# Side-chain requirements for a minibinder against a Streptomyces helix-turn-helix protein

A surface that mixes arginines, exposed nonpolar side chains and stretches of loop poses a difficult chemical problem. A binder must displace water from it while compensating for every charge and hydrogen-bonding group that it covers. The target here, a helix-turn-helix domain-containing protein from Streptomyces, presents such a surface.

Target sequence: MTNTTPPLPQYVTVDEIAAELRLSRMTVYRMIHNGVLPAARVGGRNFRVRTSDYDAYKAGLQEEAVARQTGATVHIPGQTAIVE

Starting 76-residue minibinder: SDYYKFASAIDWKEFRGMPEEAKRVVLAIMDFIIQNPNATDDDADDFLDKRVKGFSDEDKYKVYTFGGDMFIAKNQ

The predicted pose of the binder on its target:
């Protein structure tokens, strides 16, 4: 089950995020600008989003949707500050 | 008539420091939004996508951010 060699870090591009979430590229860039979606510069000038950060963002959306349906409080691990 | 709304939404110091081709695209999306009041977010995004070919991701980031800010200002 467990791989002895960790996979290489994976990144998604702004275009890939926009396509998957069905958002405009303008919206994804604003998410990066506002700090909602952490981004890294890979190869100097290229913005990329680490897949783990993108997966965490998506997991948070799912938790919010479930909370609205059930009335449960959303718990986001590792985040304690209220931001936007 | 809506140009002054967009003028107040633009960080002119940041705009002035951009490459000339990026400046032209920012002005082009401004005009597009004014001339197409019913344009959707996707319409404005497609407009920019066609015009930023070959830009660095940094310049795309700036152009898309300006476009988004102007699009929001139109809807306010």
């Amino acid at each position: 089950m467990t791989n002895t060699t960790p996979p290489l870090p994976q990144y998604v591009t702004v275009d890939e995020i926009a396509a998957e979430l069905r958002l405009s590229r303008m919206t994804v860039y604003r998410m990066i600008h506002n700090g909602v979606l952490p981004a890294a510069r890979v190869g100097g000038r290229n913005f990329r989003v680490r897949t783990s950060d993108y997966d965490a963002y998506k997991a948070g959306l799912q938790e919010e949707a479930v909370a609205r349906q059930t009335g449960a409080t959303v718990h986001i691990p590792g985040q304690t500050a209220i931001v936007e | 008539s809506d140009y002054y709304k967009f003028a107040s939404a633009i960080d002119w110091k940041e705009f002035r420091g951009m490459p000339e081709e990026a400046k032209r695209v920012v002005l082009a999306i401004m005009d597009f939004i004014i001339q197409n009041p019913n344009a959707t977010d996707d319409d404005a995004d497609d407009f920019l996508d066609k015009r930023v070919k070959g830009f660095s991701d940094e310049d795309k980031y700036k152009v898309y951010t300006f476009g988004g800010d102007m699009f929001i200002a139109k809807n306010q």

All structures and binding effects described here are computed rather than measured, and would need confirming by experiment. Each step applies mutations to the current lead, the best design up to that point. Mutations always refer to the binder.

## Helix 5 and the target's aromatic patch

Step 1 introduces D57A and T65V, both in binder helix 5. The starting design has no reliable binding geometry, so the old residues' contacts are unknown. The pair may render the binder more potent at binding the target, and the variant becomes the current lead. A57 now lies against target R45, N46 and F47, and V65 against target Y29 and H33. Both mutations remove polar groups that are probably costly to bury, although this step cannot separate their contributions.

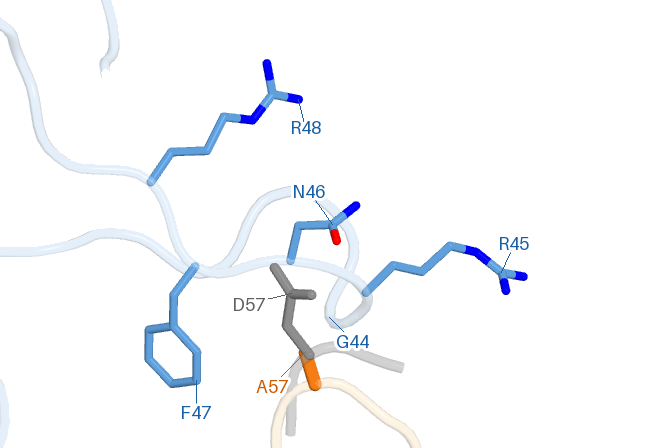
D57A beside target G44, R45, N46, F47 and R48, with the old side chain in gray, the new one in orange and target residues in blue. Each close-up shows one of several predicted models, with close polar atoms joined by dashes; the text counts only contacts that most of the models share.

Step 2 makes Y61L in the same helix, where the tyrosine touches target Y29, H33 and F47 and hydrogen bonds to H33. The mutation is likely beneficial for binding relative to the current lead, and is carried forward. Leucine keeps the same neighbors without the hydrogen bond, and binder D41 also loses its bond to target S24. A compact, branched side chain may fit this aromatic patch well enough to outweigh both losses.

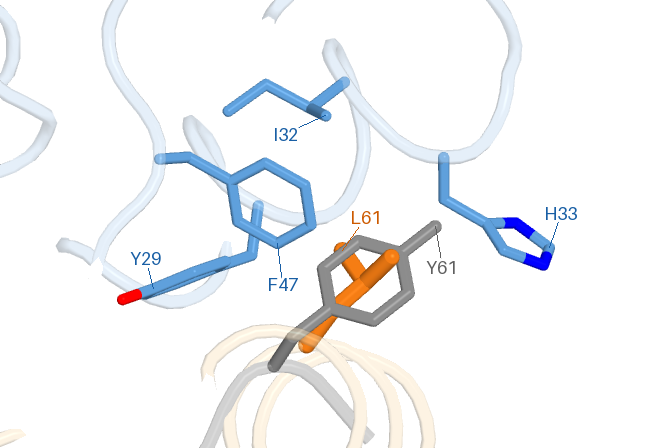
Y61L among target Y29, I32, H33 and F47.

In step 3, L61F replaces the leucine resting on target Y29, H33 and F47. The variant is predicted to bind less strongly than the current lead, and leucine stays. Phenylalanine additionally reaches target I32, but binder K60 loses its hydrogen bond to the backbone of target R45. As with tyrosine, the rigid ring may disturb the seating of the helix.

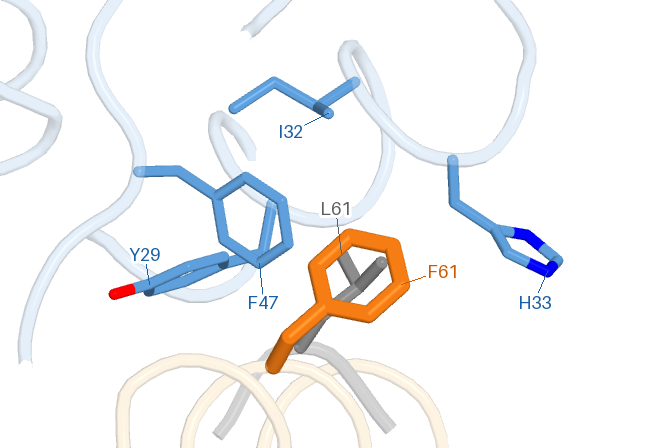
L61F among target Y29, I32, H33 and F47.

Step 4, L61D, puts a carboxylate in place of that same leucine. This may render the binder far less potent than the current lead, and it is set aside. No dependable bound arrangement emerges, plausibly because aspartate gives up nonpolar contact and would have to shed water against aromatic rings.

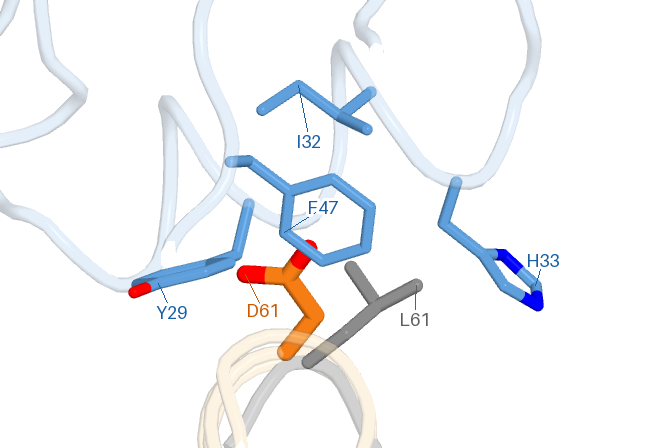
L61D, superimposed on the earlier design's pose, with target Y29, I32, H33 and F47.

## The target's R45 loop and the surface around its M26

Step 5 makes the reversion A57D. In the current lead, the alanine contacts target R41, R45, N46 and F47, and its backbone hydrogen bonds to that of target G44. The reversion is likely very detrimental to binding, so alanine remains. Aspartate forms a salt bridge with target R48 and hydrogen bonds involving the backbones of target R45 and F47, but the G44 bond disappears, as does that from binder K60 to target R45. The new polar contacts apparently cannot replace the close fit that alanine allows, which supports a role for D57A in step 1.

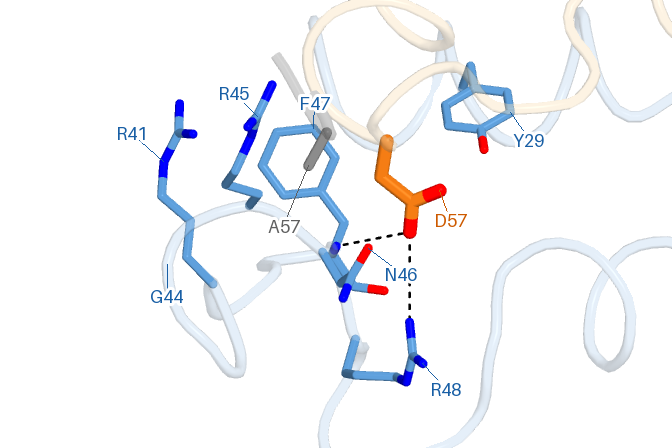
A57D with target Y29, R41 and the stretch from G44 to R48.

Step 6 pairs L48G in helix 4 with G67N in helix 5. L48 rests on target M26, which G67 only grazes. The variant is expected to bind far less strongly than the current lead and is dropped. It cannot be placed on the target with confidence. Lost leucine packing, a more flexible helix or crowding by asparagine could each contribute.

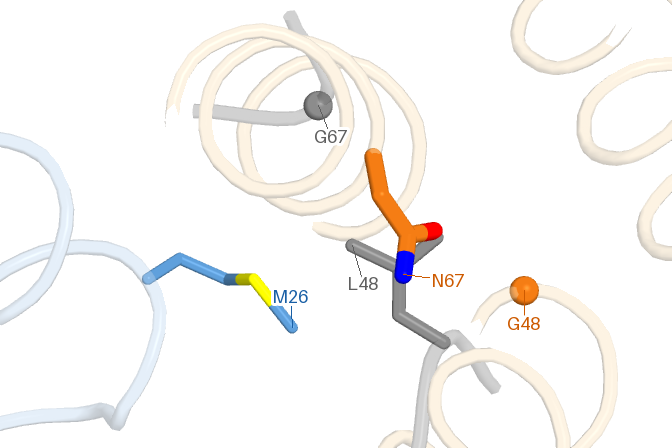
L48G and G67N near target M26.

Step 7 combines A57L and K60H, replacing the alanine nestled against the target's G44 to F47 loop and the lysine bonded to the backbone of target R45. Together they may render the binder far less potent than the current lead, and neither is kept. The complex is no longer well defined. Leucine may be too bulky and histidine too short to reach the backbone, but their effects are not resolved.

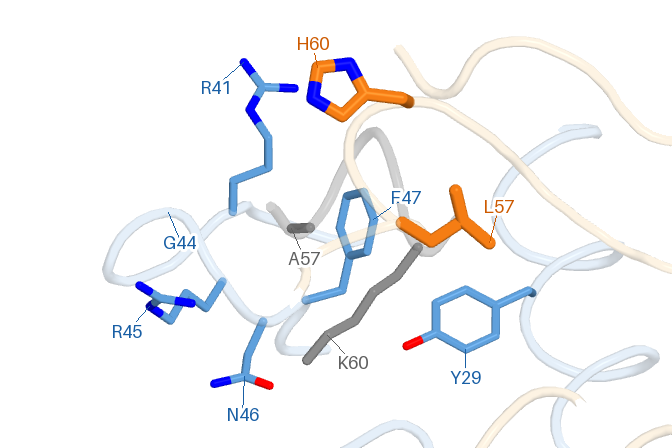
A57L and K60H, superimposed on the earlier design's pose, with target Y29, R41 and G44 to F47.

Step 8 introduces E58D and G68W in helix 5. E58 forms a salt bridge with target R41, and the G68 backbone hydrogen bonds to target R30. The pair is likely detrimental to binding, leaving the current lead unchanged. D58 preserves the salt bridge and W68 lies against target M26 and R30, but the backbone bond to R30 is lost, along with a hydrogen bond from binder Y64 to target R25. The large indole may be hard to accommodate.

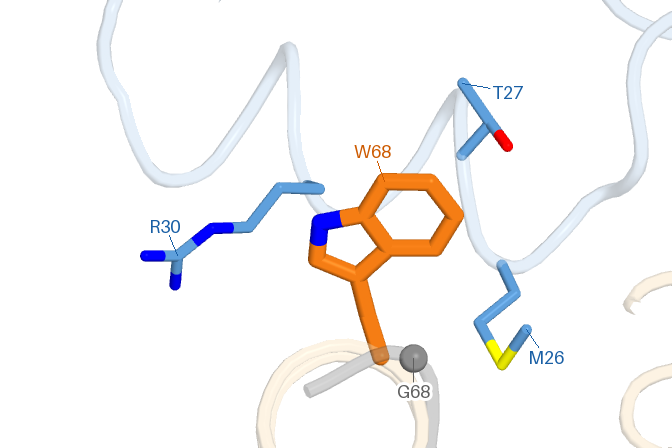
G68W beside target M26, T27 and R30.

Step 9 couples G68H, at the same glycine, with D46G, at a helix 4 aspartate that only brushes target R25. The variant is predicted to bind more strongly than the current lead and replaces it. H68 contacts target M26, T27 and R30, while G46 has no persistent partner. The bond from binder Y64 to target R25 is again lost, so that loss alone is unlikely to explain step 8. A modest, polar ring may fill this space better than glycine or tryptophan, although D46G could also contribute.

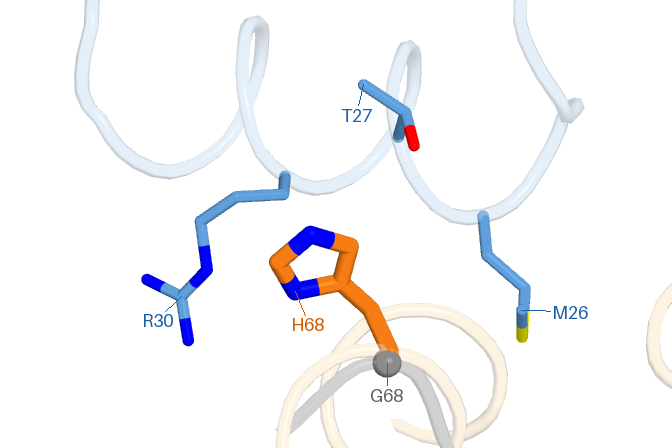
G68H beside target M26, T27 and R30.

## Binder helices 4 and 5 and their connecting loop

Step 10 makes D45N and E58D. D45, in helix 4, touches target S24 and R25 and hydrogen bonds to the backbones of target R25 and M26, whereas E58 now only skims target R41 and F47. The pair may render the binder far less potent than the current lead and is discarded. N45 touches R25 and M26 but keeps only the M26 bond, and binder Y64 loses contact with R25. A salt bridge from D58 to target R41 and a bond from binder K60 to target N46 do not compensate. A carboxylate probably suits the exposed backbone NH groups at the start of this target helix better than a neutral amide does.

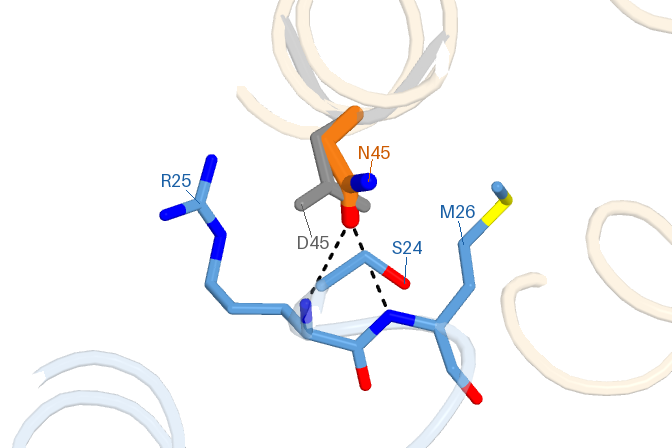
D45N with target S24, R25 and M26, the old binder superimposed on the new pose.

Step 11 combines S56T and V65Y. S56, in the connecting loop, lightly touches target G44 and R45, and V65 sits against target Y29, R30 and H33. The combination is likely very detrimental to binding, and the current lead stands. T56 remains marginal, while Y65 retains R30 and H33 but loses Y29. Tyrosine may be too large for the valine's position, although it is not tested alone.

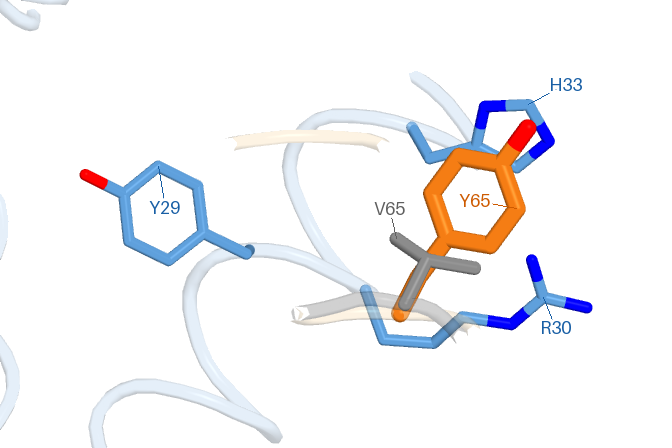
V65Y with target Y29, R30 and H33.

Step 12 introduces G54L and A57K. The backbone of loop residue G54 hydrogen bonds to target R45, and A57 adjoins target R41 and the G44 to F47 loop. The variant is computed to bind less strongly than the current lead and is not retained. L54 keeps its bond, and K57 reaches the backbone of target V42 but loses the G44 bond. Binder D41, D45 and Y64 gain polar contacts with target S24 or R25, while binder K60 loses its bond to target R45 and L61 leaves target I32. These scattered changes suggest that the binder shifts, perhaps to accommodate lysine.

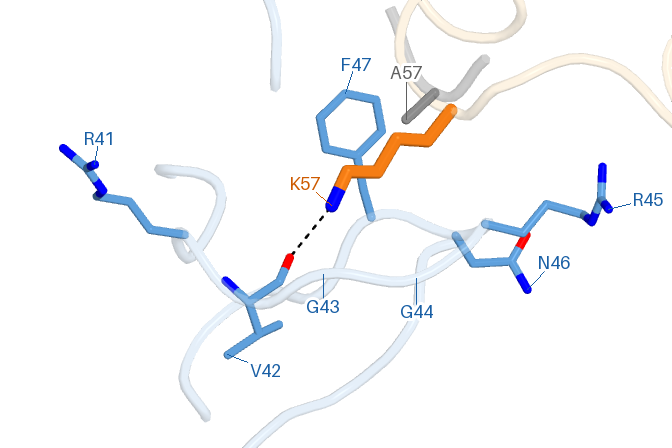
A57K along target residues R41 to F47.

Step 13 makes A57L and V65F, enlarging the alanine at the target loop and the valine on target Y29, R30 and H33. This may render the binder far less potent than the current lead, and both mutations are dropped. No credible docked structure results. Neither mutation is isolated, but steps 7 and 11 are also consistent with limited room at these positions.

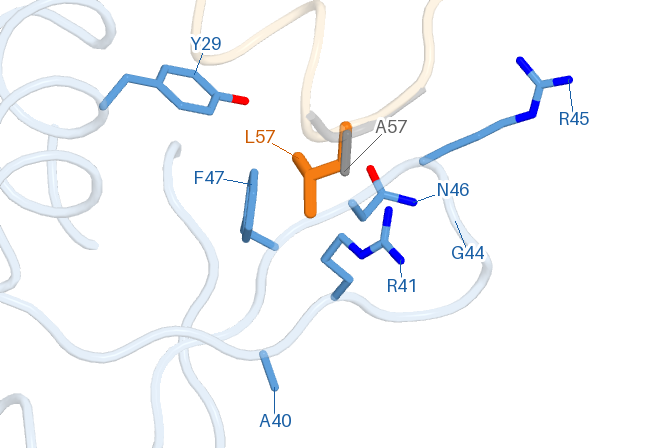
A57L, superimposed on the earlier design's pose, with target Y29, A40, R41 and G44 to F47.

Step 14 introduces D41A and A44G in helix 4, where D41 contacts target S24 and A44 contacts target M26. The pair is likely beneficial for binding, and the variant becomes the current lead. A41 meets target M26, I82 and E84, and its backbone hydrogen bonds to E84. G44 scarcely reaches M26, and binder L48 and Y64 lose contact with target M26 and R25, respectively. Removing a negative charge and some bulk may let the helix approach the target's acidic C-terminal end.

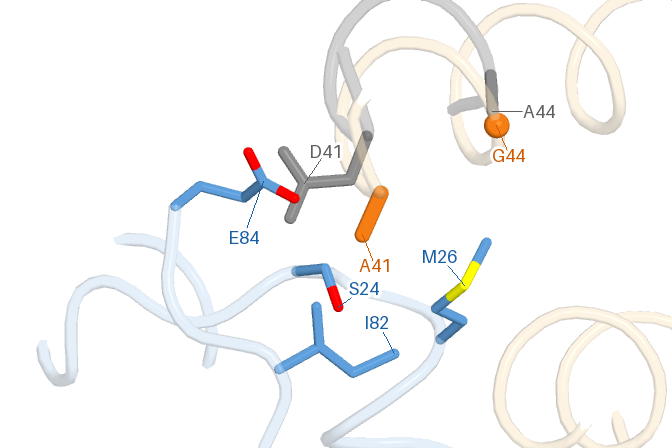
D41A and A44G with target S24, M26, I82 and E84.

## Helix 1 and the arginines flanking helix 5

Step 15 makes F6Y in helix 1, at a residue with no sustained target contact. The variant is predicted to bind about as strongly as the current lead, which is retained. Tyrosine likewise finds no steady partner, so the added hydroxyl probably matters little to the interface.

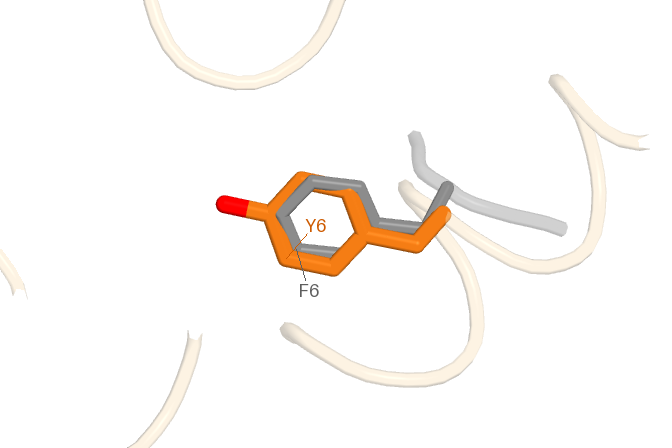
F6Y, with no target residue near enough to be drawn.

In step 16, D69W replaces a helix 5 aspartate that forms a salt bridge with target R30. The mutation may render the binder far less potent than the current lead, so aspartate stays. The variant has no well-defined position on the target. Loss of the charge pair is a plausible cause, and the bulk of tryptophan may add to it.

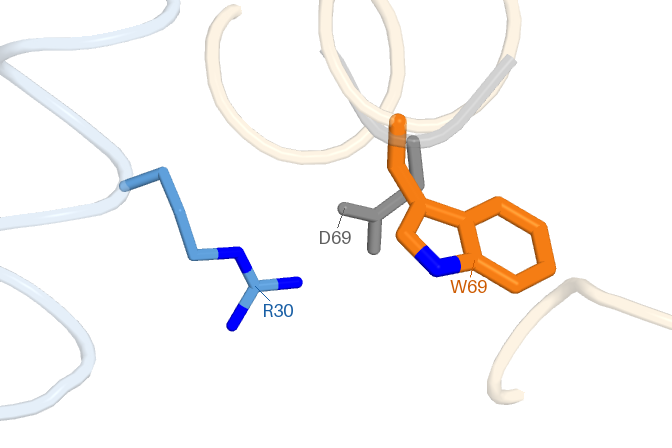
D69W, superimposed on the earlier design's pose, with target R30.

Step 17 tests E58D alone, at a glutamate now resting against target R41. It is likely about neutral for binding, and the current lead keeps glutamate. Aspartate forms a salt bridge with R41, evidently with little net benefit. This points to G68W and D45N as the probable liabilities in steps 8 and 10, although the surrounding sequence has since changed.

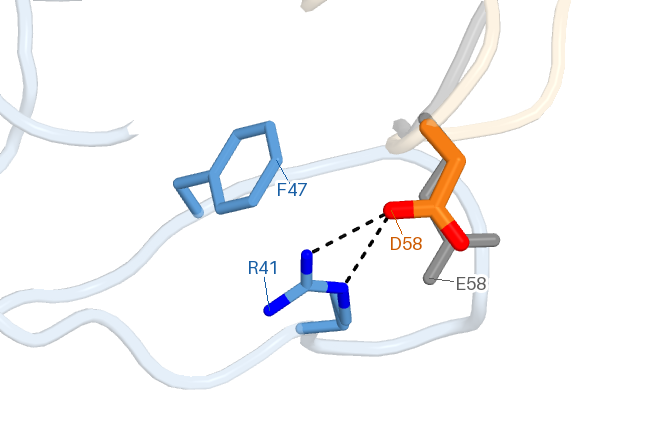
E58D with target R41 and F47.

Step 18 combines V65D and I72V in helix 5. V65 contacts target Y29, R30 and H33, and I72 contacts target T80 and I82. The variant is expected to bind far less strongly than the current lead and is set aside. D65 gains a salt bridge and a backbone hydrogen bond to R30 but loses Y29, and binder A41 leaves target M26. Because V72 keeps its partners, the likelier cause is the charge placed beside the aromatic patch, though the shorter side chain at position 72 may contribute.

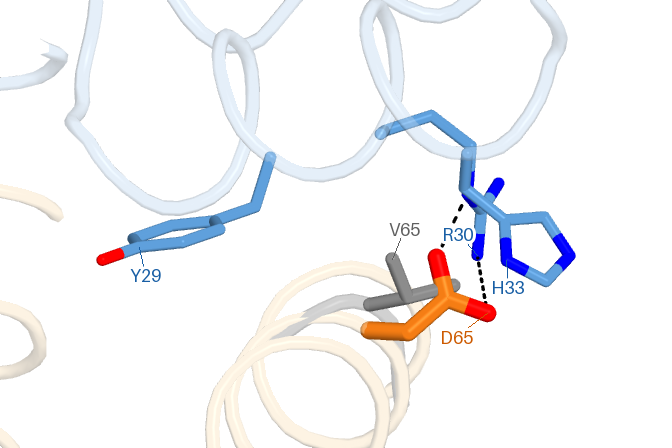
V65D with target Y29, R30 and H33.

## The interface as a whole

The best design is the lead from step 14, carrying D41A, A44G, D46G, D57A, Y61L, T65V and G68H. It is predicted to bind far better than the starting design, with a confidently modelled interface.

Final sequence: SDYYKFASAIDWKEFRGMPEEAKRVVLAIMDFIIQNPNATADDGDGFLDKRVKGFSAEDKLKVYVFGHDMFIAKNQ

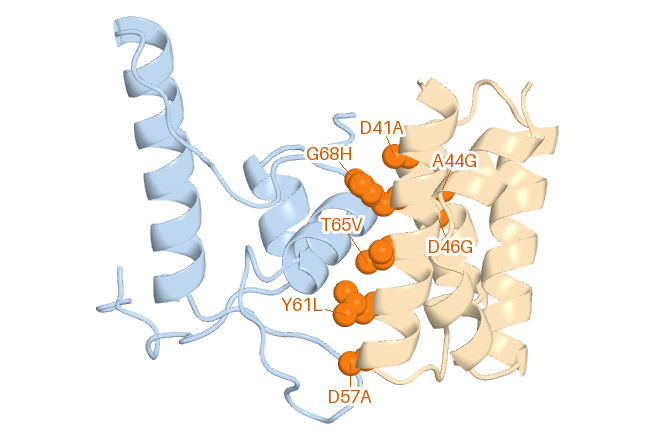
The final complex, with the target in pale blue, the binder in pale orange and side chains that differ from the start as orange spheres.

The predictions favor a stripe of compact nonpolar side chains along binder helix 5: alanine at 57 against the target's G44 to F47 loop, leucine at 61 on target Y29, I32, H33 and F47, and valine at 65 on target Y29, R30 and H33. Farther along, they favor a medium-sized polar ring at 68 and small, uncharged residues at 41 and 44, each introduced as part of a pair. Binder A41, Y64, H68, F71 and I72 together cover target M26 and the C-terminal segment around I82.

Around this core, the favored polar groups have specific partners. Binder D45 caps the target helix at R25 and M26, D69 pairs with target R30, and K60 and the G54 backbone hold the target loop. Binder D49 and E14 engage target R25 and H33, respectively, but are untested. Conservative mutations at 6 and 58 make little predicted difference.

The predictions disfavor bulk or charge at 57 and 65, aromatic rings or a carboxylate at 61, and variants that remove the acid at 45 or 69. On this arginine-rich surface, an added salt bridge is not expected to repay a disrupted nonpolar fit.